# Editing a nanobody against a Desulfoluna Hpt domain

The target was a signal transduction histidine kinase phosphotransfer (Hpt) domain from Desulfoluna, and the binder was a 116-residue nanobody (VHH).

Target sequence: MDLKAIGEDLGLEESEFLEIVELFLETAEADITRLKQAIDGHDMQTLTEAAHSLKGSAGNLGFTEIYRLSKEIETAAREHTLDSLGPVLDSIETLKGDIQDALNAKTA

Starting nanobody: QLQLVESGGGLVQAGGSMRLSCAASGSIIFYRMGWHRQAPGKQRELVAAILFKRTDYDDSVKGRFTISRDNTKNTVYLQMNSLKVEDTAVYYCARSEGAGSDYGYWGQGTQVTVSS

In silico complex, binder last:
Amino acid sequence: MDLKAIGEDLGLEESEFLEIVELFLETAEADITRLKQAIDGHDMQTLTEAAHSLKGSAGNLGFTEIYRLSKEIETAAREHTLDSLGPVLDSIETLKGDIQDALNAKTA
Amino acid sequence: QLQLVESGGGLVQAGGSMRLSCAASGSIIFYRMGWHRQAPGKQRELVAAILFKRTDYDDSVKGRFTISRDNTKNTVYLQMNSLKVEDTAVYYCARSEGAGSDYGYWGQGTQVTVSS
């Protein structure tokens, strides 16, 4: 993952983008927590809202796979089809971990 | 639900300056924010947009208008200089929903009237 290149596409210097990535990781962690709680509680409104939030932030930062997976969750919530969301959420958490690792490599 | 509230509009003489503000009830950090305007009898048009530090302007306002944001206040600004009578419109603040230029959230608008 090339965080410098992603930030350049947004018109940001590397150090500025890394600060935004830190904030994204915090926000994404909160959204993922909401996704898990909404699935457990069968709360479709919260599930839709949390997926929409993660989709928006990831899409605008150019984290394309998280955007696509978040859109999948959002669609599933609207269709009330929750059976397959575990693997989707696991993939999002893995991708978030990859972003965290890339950030750590730049700040080490 | 995200709310956008525009302010700062009013009456100004041609050649003058005005600054519009758009206060958001939630975070705008990760989102493309835009100012649009609608003159009487015309379609709404994009005036300026900002995503982080990247800005885009309609050709009719380049060099005269500047879009900016204060992420700690969740506020977007439009500084309008060298105003012309043809800039008279209702100005709307908007936030994108996700990737691309689609705007899903709109303010109620603020009137800008430029007198000759």

The site was mostly helical. Target L10, L12, I20, L23, F24 and L61 formed a hydrophobic patch, accompanied by acidic D9 and E16 and a more polar stretch containing H52, N60 and Y67.

All binding effects were estimated from computed structures, and none was tested experimentally. Numbering runs sequentially along each chain, without an antibody scheme. Each trial edited the incumbent, the best nanobody so far.

## Trial 1: F30T and L51D

In CDR1, F30 lay against target I20, L23, F24, T27, S57 and L61, its backbone hydrogen-bonded to N60. In CDR2, L51 grazed target L10 and N60. The pair was a predicted loss for binding and was dropped. No reliable pose emerged, but two polar replacements plausibly suited the hydrophobic patch poorly.

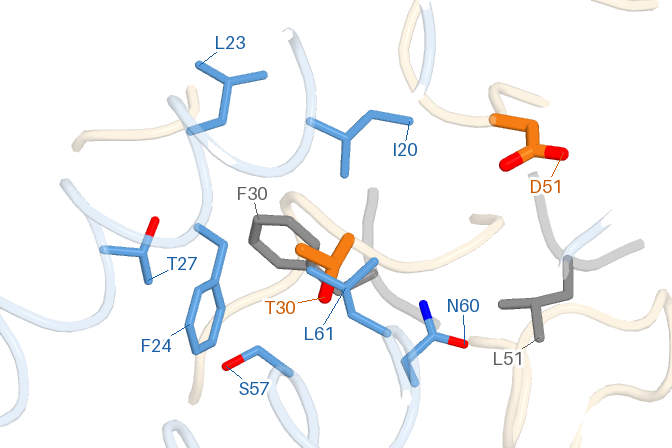
F30T and L51D (old side chains gray, new orange) with target residues in blue, including F24, N60 and L61. Only one of the repeated predictions is pictured each time, with dashes for its possible hydrogen bonds; the text follows the consensus of the predictions, so the two can differ.

## Trial 2: F30Y, Y31L and E97R

Binder F30 occupied the patch, Y31 touched target G56, and CDR3's E97 touched target H52. Modelling suggested that these edits rendered the binder less potent than the incumbent, which stayed. The variant's placement was uncertain, and no single edit could be blamed.

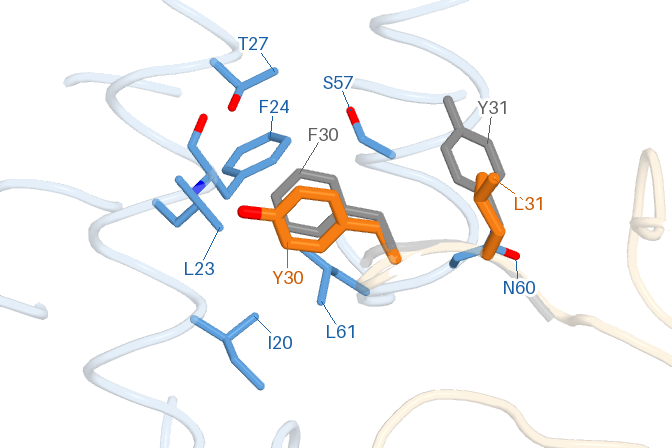
F30Y and Y31L, overlaid on the earlier pose, near target L23, F24 and N60.

## Trial 3: Y31N

Binder Y31 rested on target G56. After Y31N, the binder was predicted to bind tighter and became the incumbent. The asparagine only brushed target N60, so the contacts did not explain the gain.

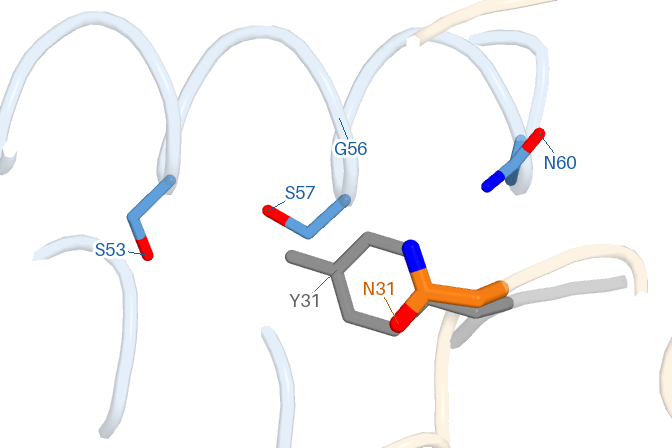
Y31N near target S53, G56, S57 and N60.

## Trial 4: G98Q

In CDR3, G98 lightly touched target G56, N60 and Y67. The expected effect of G98Q on affinity was detrimental, and glycine stayed. Glutamine packed against and hydrogen-bonded to target Y67, while binder A99 gained a backbone bond to target N60. However, A99 left target G59 and Y67, and binder F30 left target T27. Accommodating the side chain may have cost more than it earned.

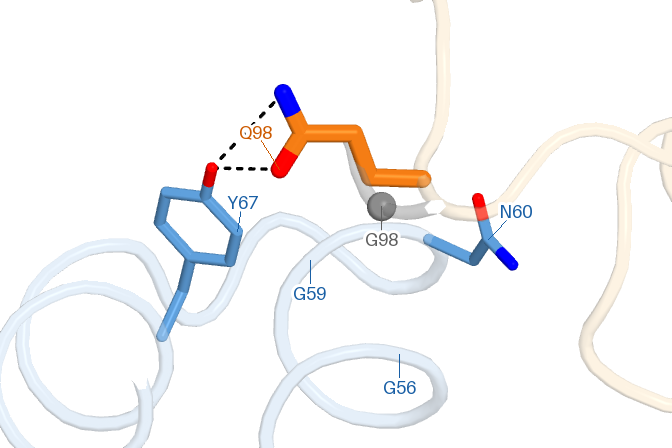
G98Q near target G56, G59, N60 and Y67.

## Trial 5: F30L

Binder F30 spanned the patch from target I20 to L61. Per the model, F30L probably did not alter affinity, and the incumbent stood. Leucine kept every partner except target I20, although binder L51 lost its packing on target L10. A sizeable aliphatic group apparently could substitute for the ring.

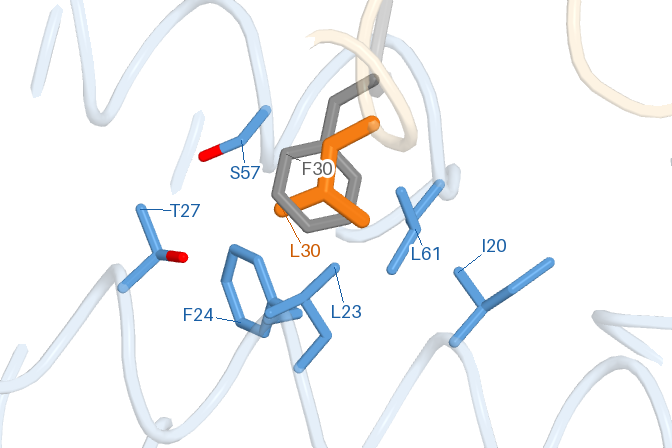
F30L near target I20, L23, F24 and L61.

## Trial 6: R32Y

In CDR1, R32 scarcely reached target N60. The R32Y mutant was expected to bind much as the incumbent did and was not kept. Tyrosine packed against target N60 and binder G100 gained a backbone bond to it, while binder L51 lost packing on target L10. These changes may have cancelled out.

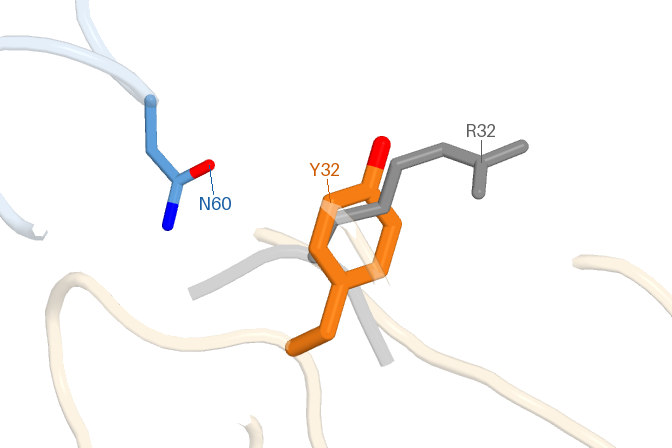
R32Y beside target N60.

## Trial 7: F30Y and R54K

Binder F30 sat in the patch, while CDR2's R54 hydrogen-bonded to the backbones of target D9 and L10 and leaned on L10. The pair was a computed loss for binding and was discarded. Lysine preserved the arginine's contacts. Tyrosine hydrogen-bonded to target T27 and the F24 backbone but left I20, and binder I29 left target L23. The added hydroxyl may have disturbed the packing, though neither edit was tested alone.

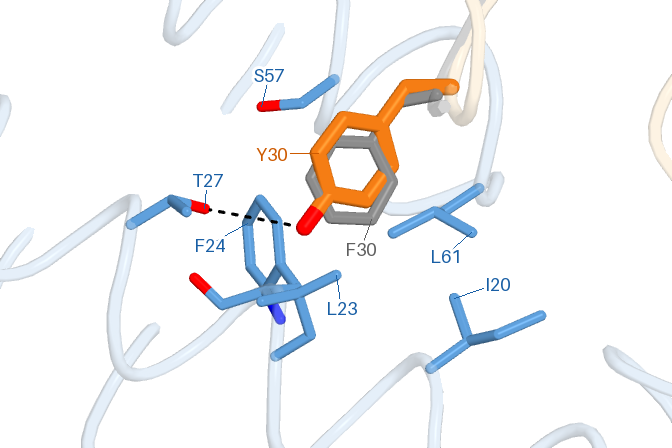
F30Y near target I20, L23, F24 and T27.

## Trial 8: F30N, R32Y and Y105N

Binder F30 covered the patch, R32 grazed target N60, and CDR3's Y105 hydrogen-bonded to target H52. In the prediction, these edits rendered the binder far less potent than the incumbent, which remained. No dependable pose was found. Since R32Y alone had been neutral, suspicion fell on the polar residue at position 30 or the loss of Y105.

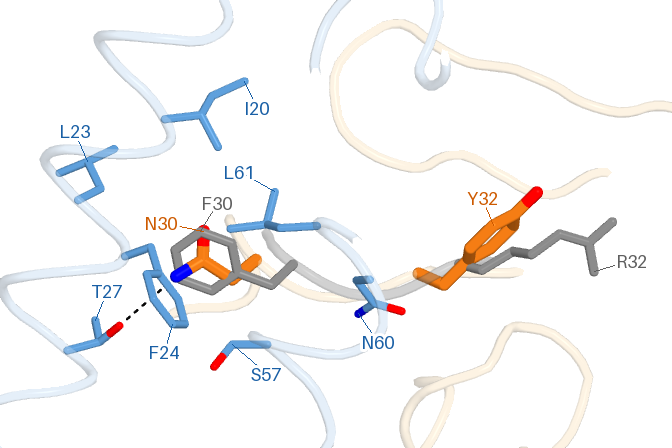
F30N and R32Y near target F24, N60 and L61.

## Trial 9: K53H and A99L

In CDR2, K53 touched target G11 and L12 and formed a salt bridge with E16. In CDR3, A99 lay against target G59 and Y67. After both edits, the binder was predicted to bind more loosely, so neither was kept. The pose was uncertain, but mostly uncharged histidine could have weakened the bridge, and leucine could have crowded the helix.

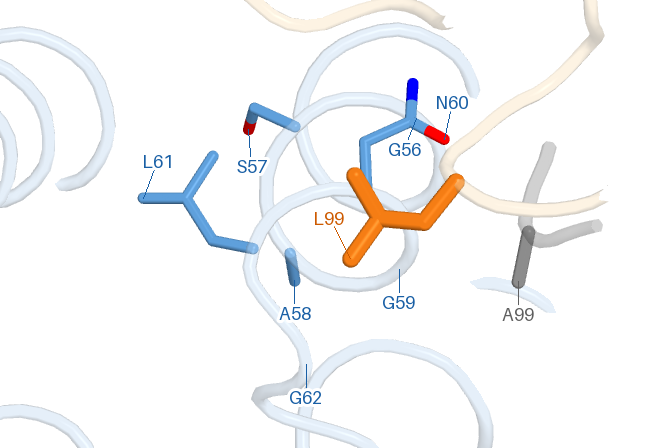
A99L, overlaid on the earlier pose, near target G56, G59 and N60.

## Trial 10: N31Y, R32G and S96L

Binder N31 and R32 both skimmed target N60, and CDR3's S96 hydrogen-bonded to it. The expected effect on affinity was strongly beneficial, and the variant became the incumbent.

The backbones of binder G32, L96 and G98 now hydrogen-bonded to target N60. Binder Y31 and L96 packed against it, with Y31 also covering target G56, and binder E97 gained a hydrogen bond to target H52. Binder F30 lost its bond to target N60, and A99 left target G59. Glycine's flexibility may have let the loops close around the N60 amide, which can both donate and accept hydrogen bonds. Credit belonged to the set, particularly since removing Y31 had earlier helped.

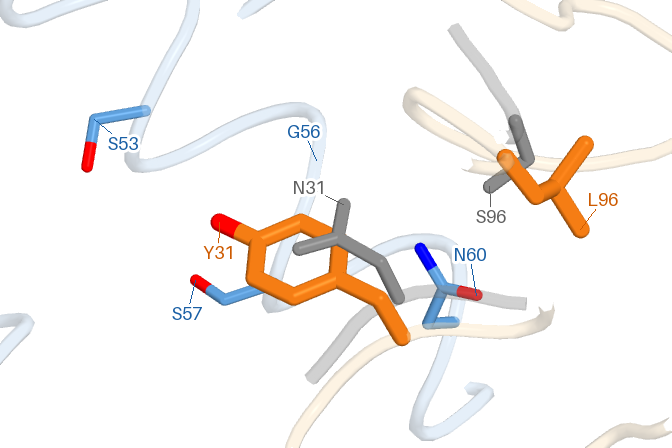
N31Y and S96L near target S53, G56, S57 and N60.

## Trial 11: F52M and R54N

In CDR2, F52 contacted target L10, L12, I20 and L61, while R54 engaged target L10 and the D9 backbone. Per the model, the pair probably boosted affinity, and both edits were carried forward. Asparagine kept those arginine contacts. Methionine gave up target L61, but binder I29 gained target I20. A flexible hydrophobic chain may have shared the patch better than a rigid ring.

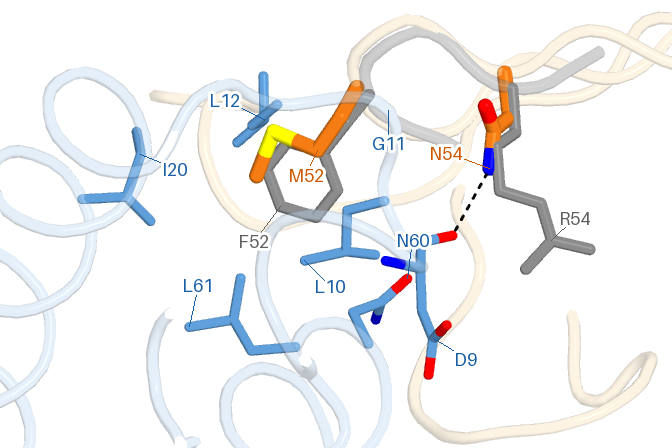
F52M and R54N near target D9, L10, L12 and I20.

## Trial 12: I29S

In CDR1, I29 rested on target I20 and L23. The I29S mutant was expected to bind far less avidly than the incumbent and was rejected. Serine made no lasting target contact, presumably being too short and polar to cover these hydrophobic residues.

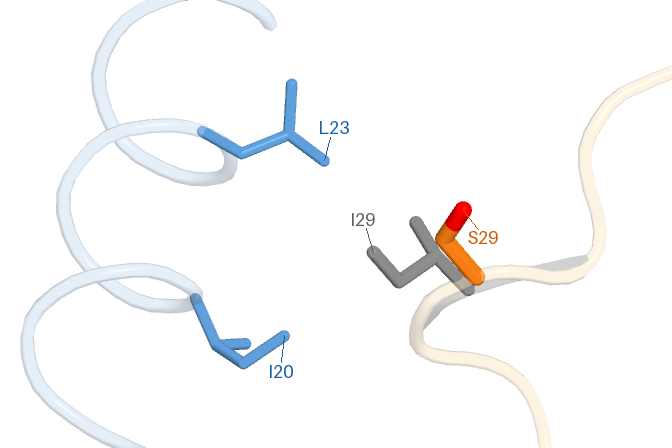
I29S near target I20 and L23.

## Trial 13: I29L, G98H and Y105F

Binder I29 covered target I20 and L23, G98 bonded through its backbone to target N60, and Y105 grazed target H52. The combination was a large predicted loss for binding and was dropped. Leucine only brushed the isoleucine's partners, histidine lay on target Y67, and phenylalanine found no steady partner. Binder F30 regained its bond to target N60, but binder Y31 lost its packing there, and G32 and L96 lost their bonds. Bulk at position 98 may again have displaced neighbors, although the other edits could have contributed.

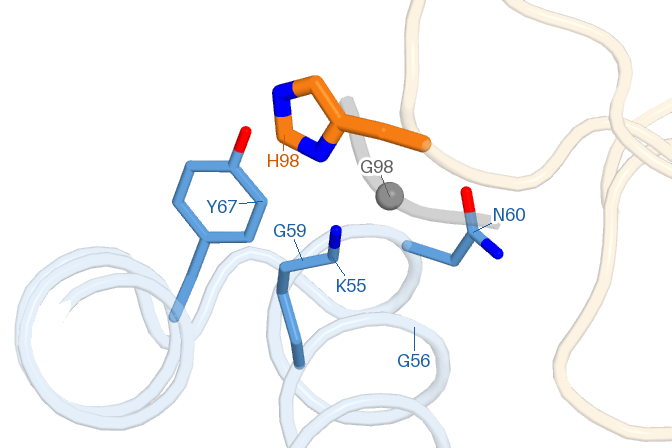
G98H near target G56, N60 and Y67.

## Trial 14: F30L and M52F

Binder F30 spanned the patch, and M52 touched target L10, L12 and I20. Modelling suggested that the pair rendered the binder far less potent than the incumbent, which stayed. Leucine gained a backbone bond to target N60 but lacked I20 and T27. Phenylalanine added target L61, while binder I29 lost target I20. Losing CDR1's hold on I20 was a plausible cause.

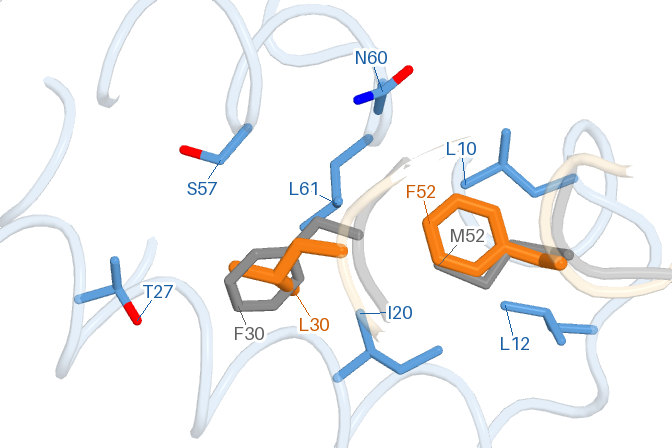
F30L and M52F near target L10, I20, T27 and L61.

## Trial 15: Y31S and L51P

Binder Y31 lay against target G56 and N60, and binder L51 against target L10 and N60. After these edits, the binder was predicted to bind much more loosely, and both were discarded. It could not be placed reliably. Because a small polar residue had earlier been acceptable at position 31, backbone distortion by proline was a reasonable but unproven explanation.

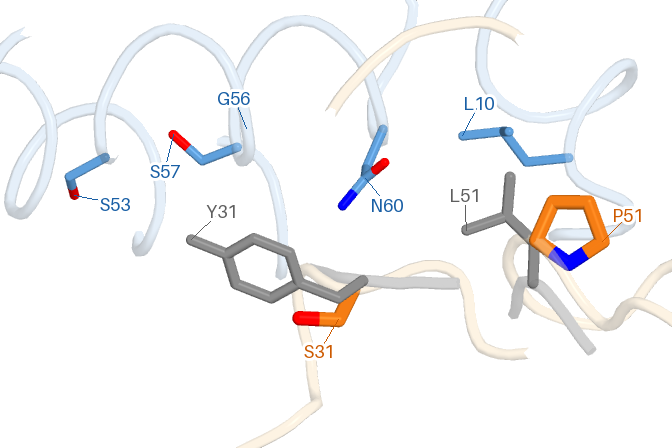
Y31S and L51P near target L10, G56 and N60.

## Trial 16: M52F

Binder M52 contacted target L10, L12 and I20. The expected effect of M52F on affinity was strongly detrimental, so methionine stayed. Again the ring reached target L61 while binder I29 lost target I20, suggesting that it interfered with CDR1 packing. This edit alone could account for the setback in trial 14, and it pointed to methionine as a source of the gain in trial 11.

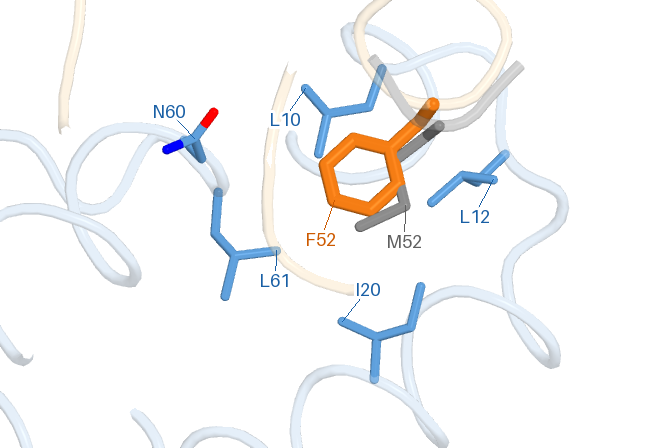
M52F near target L10, L12, I20 and L61.

## Trial 17: L96V

Binder L96 packed against target N60 and bonded to it through the backbone. Per the model, L96V probably boosted affinity, and it was kept. Valine preserved both interactions, while binder D102 lost a salt bridge with target K55. The contacts did not explain the gain, though a β-branched residue may have steadied the backbone.

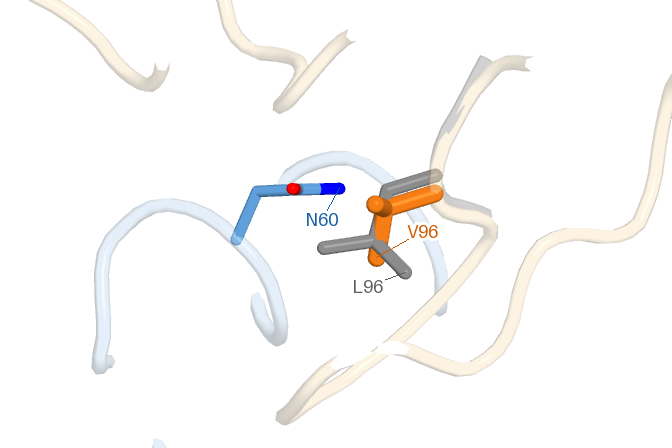
L96V beside target N60.

## The design with R32G, F52M, R54N and S96V

The trial 17 variant was the overall best, with a confidently modelled interface and far better predicted binding than the start. Position 31 had returned to its original tyrosine.

Final nanobody: QLQLVESGGGLVQAGGSMRLSCAASGSIIFYGMGWHRQAPGKQRELVAAILMKNTDYDDSVKGRFTISRDNTKNTVYLQMNSLKVEDTAVYYCARVEGAGSDYGYWGQGTQVTVSS

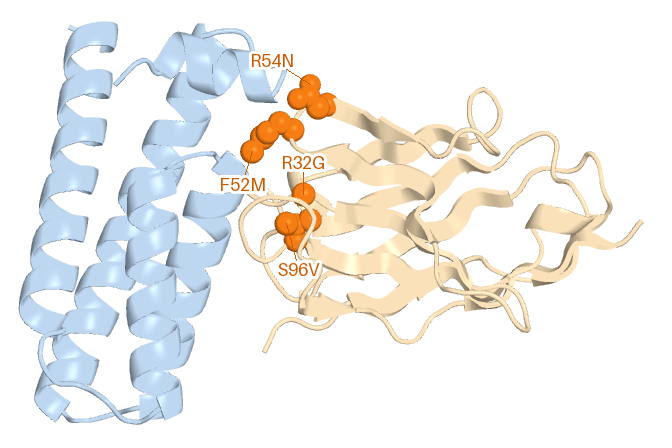
The final complex, with the target pale blue, the binder pale orange and side chains that differ from the start as orange spheres.

## What the predictions favored

At the target's hydrophobic patch, the predictions favored nonpolar binder residues that fitted together: isoleucine at 29, phenylalanine at 30 (where leucine was tolerated in an earlier design) and flexible methionine at 52, with L51 alongside. Around target N60, they favored backbone hydrogen bonds from a binder with glycine at 32 and compact valine at 96, while Y31 supplied packing. At the edges, the best design kept a positive K53 opposite target E16, polar N54 and E97 bonding to the target's D9 backbone and H52, and a small A99 against target Y67, although these were never tested singly.

The clearest binder changes to avoid were serine at 29, phenylalanine at 52 and larger residues in place of G98. Every combination that added polarity at 30 or replaced L51 also fared worse. Overall, the predictions favored preserving the packing on target I20 and L23 and the backbone bonds to N60 over adding contacts at their expense.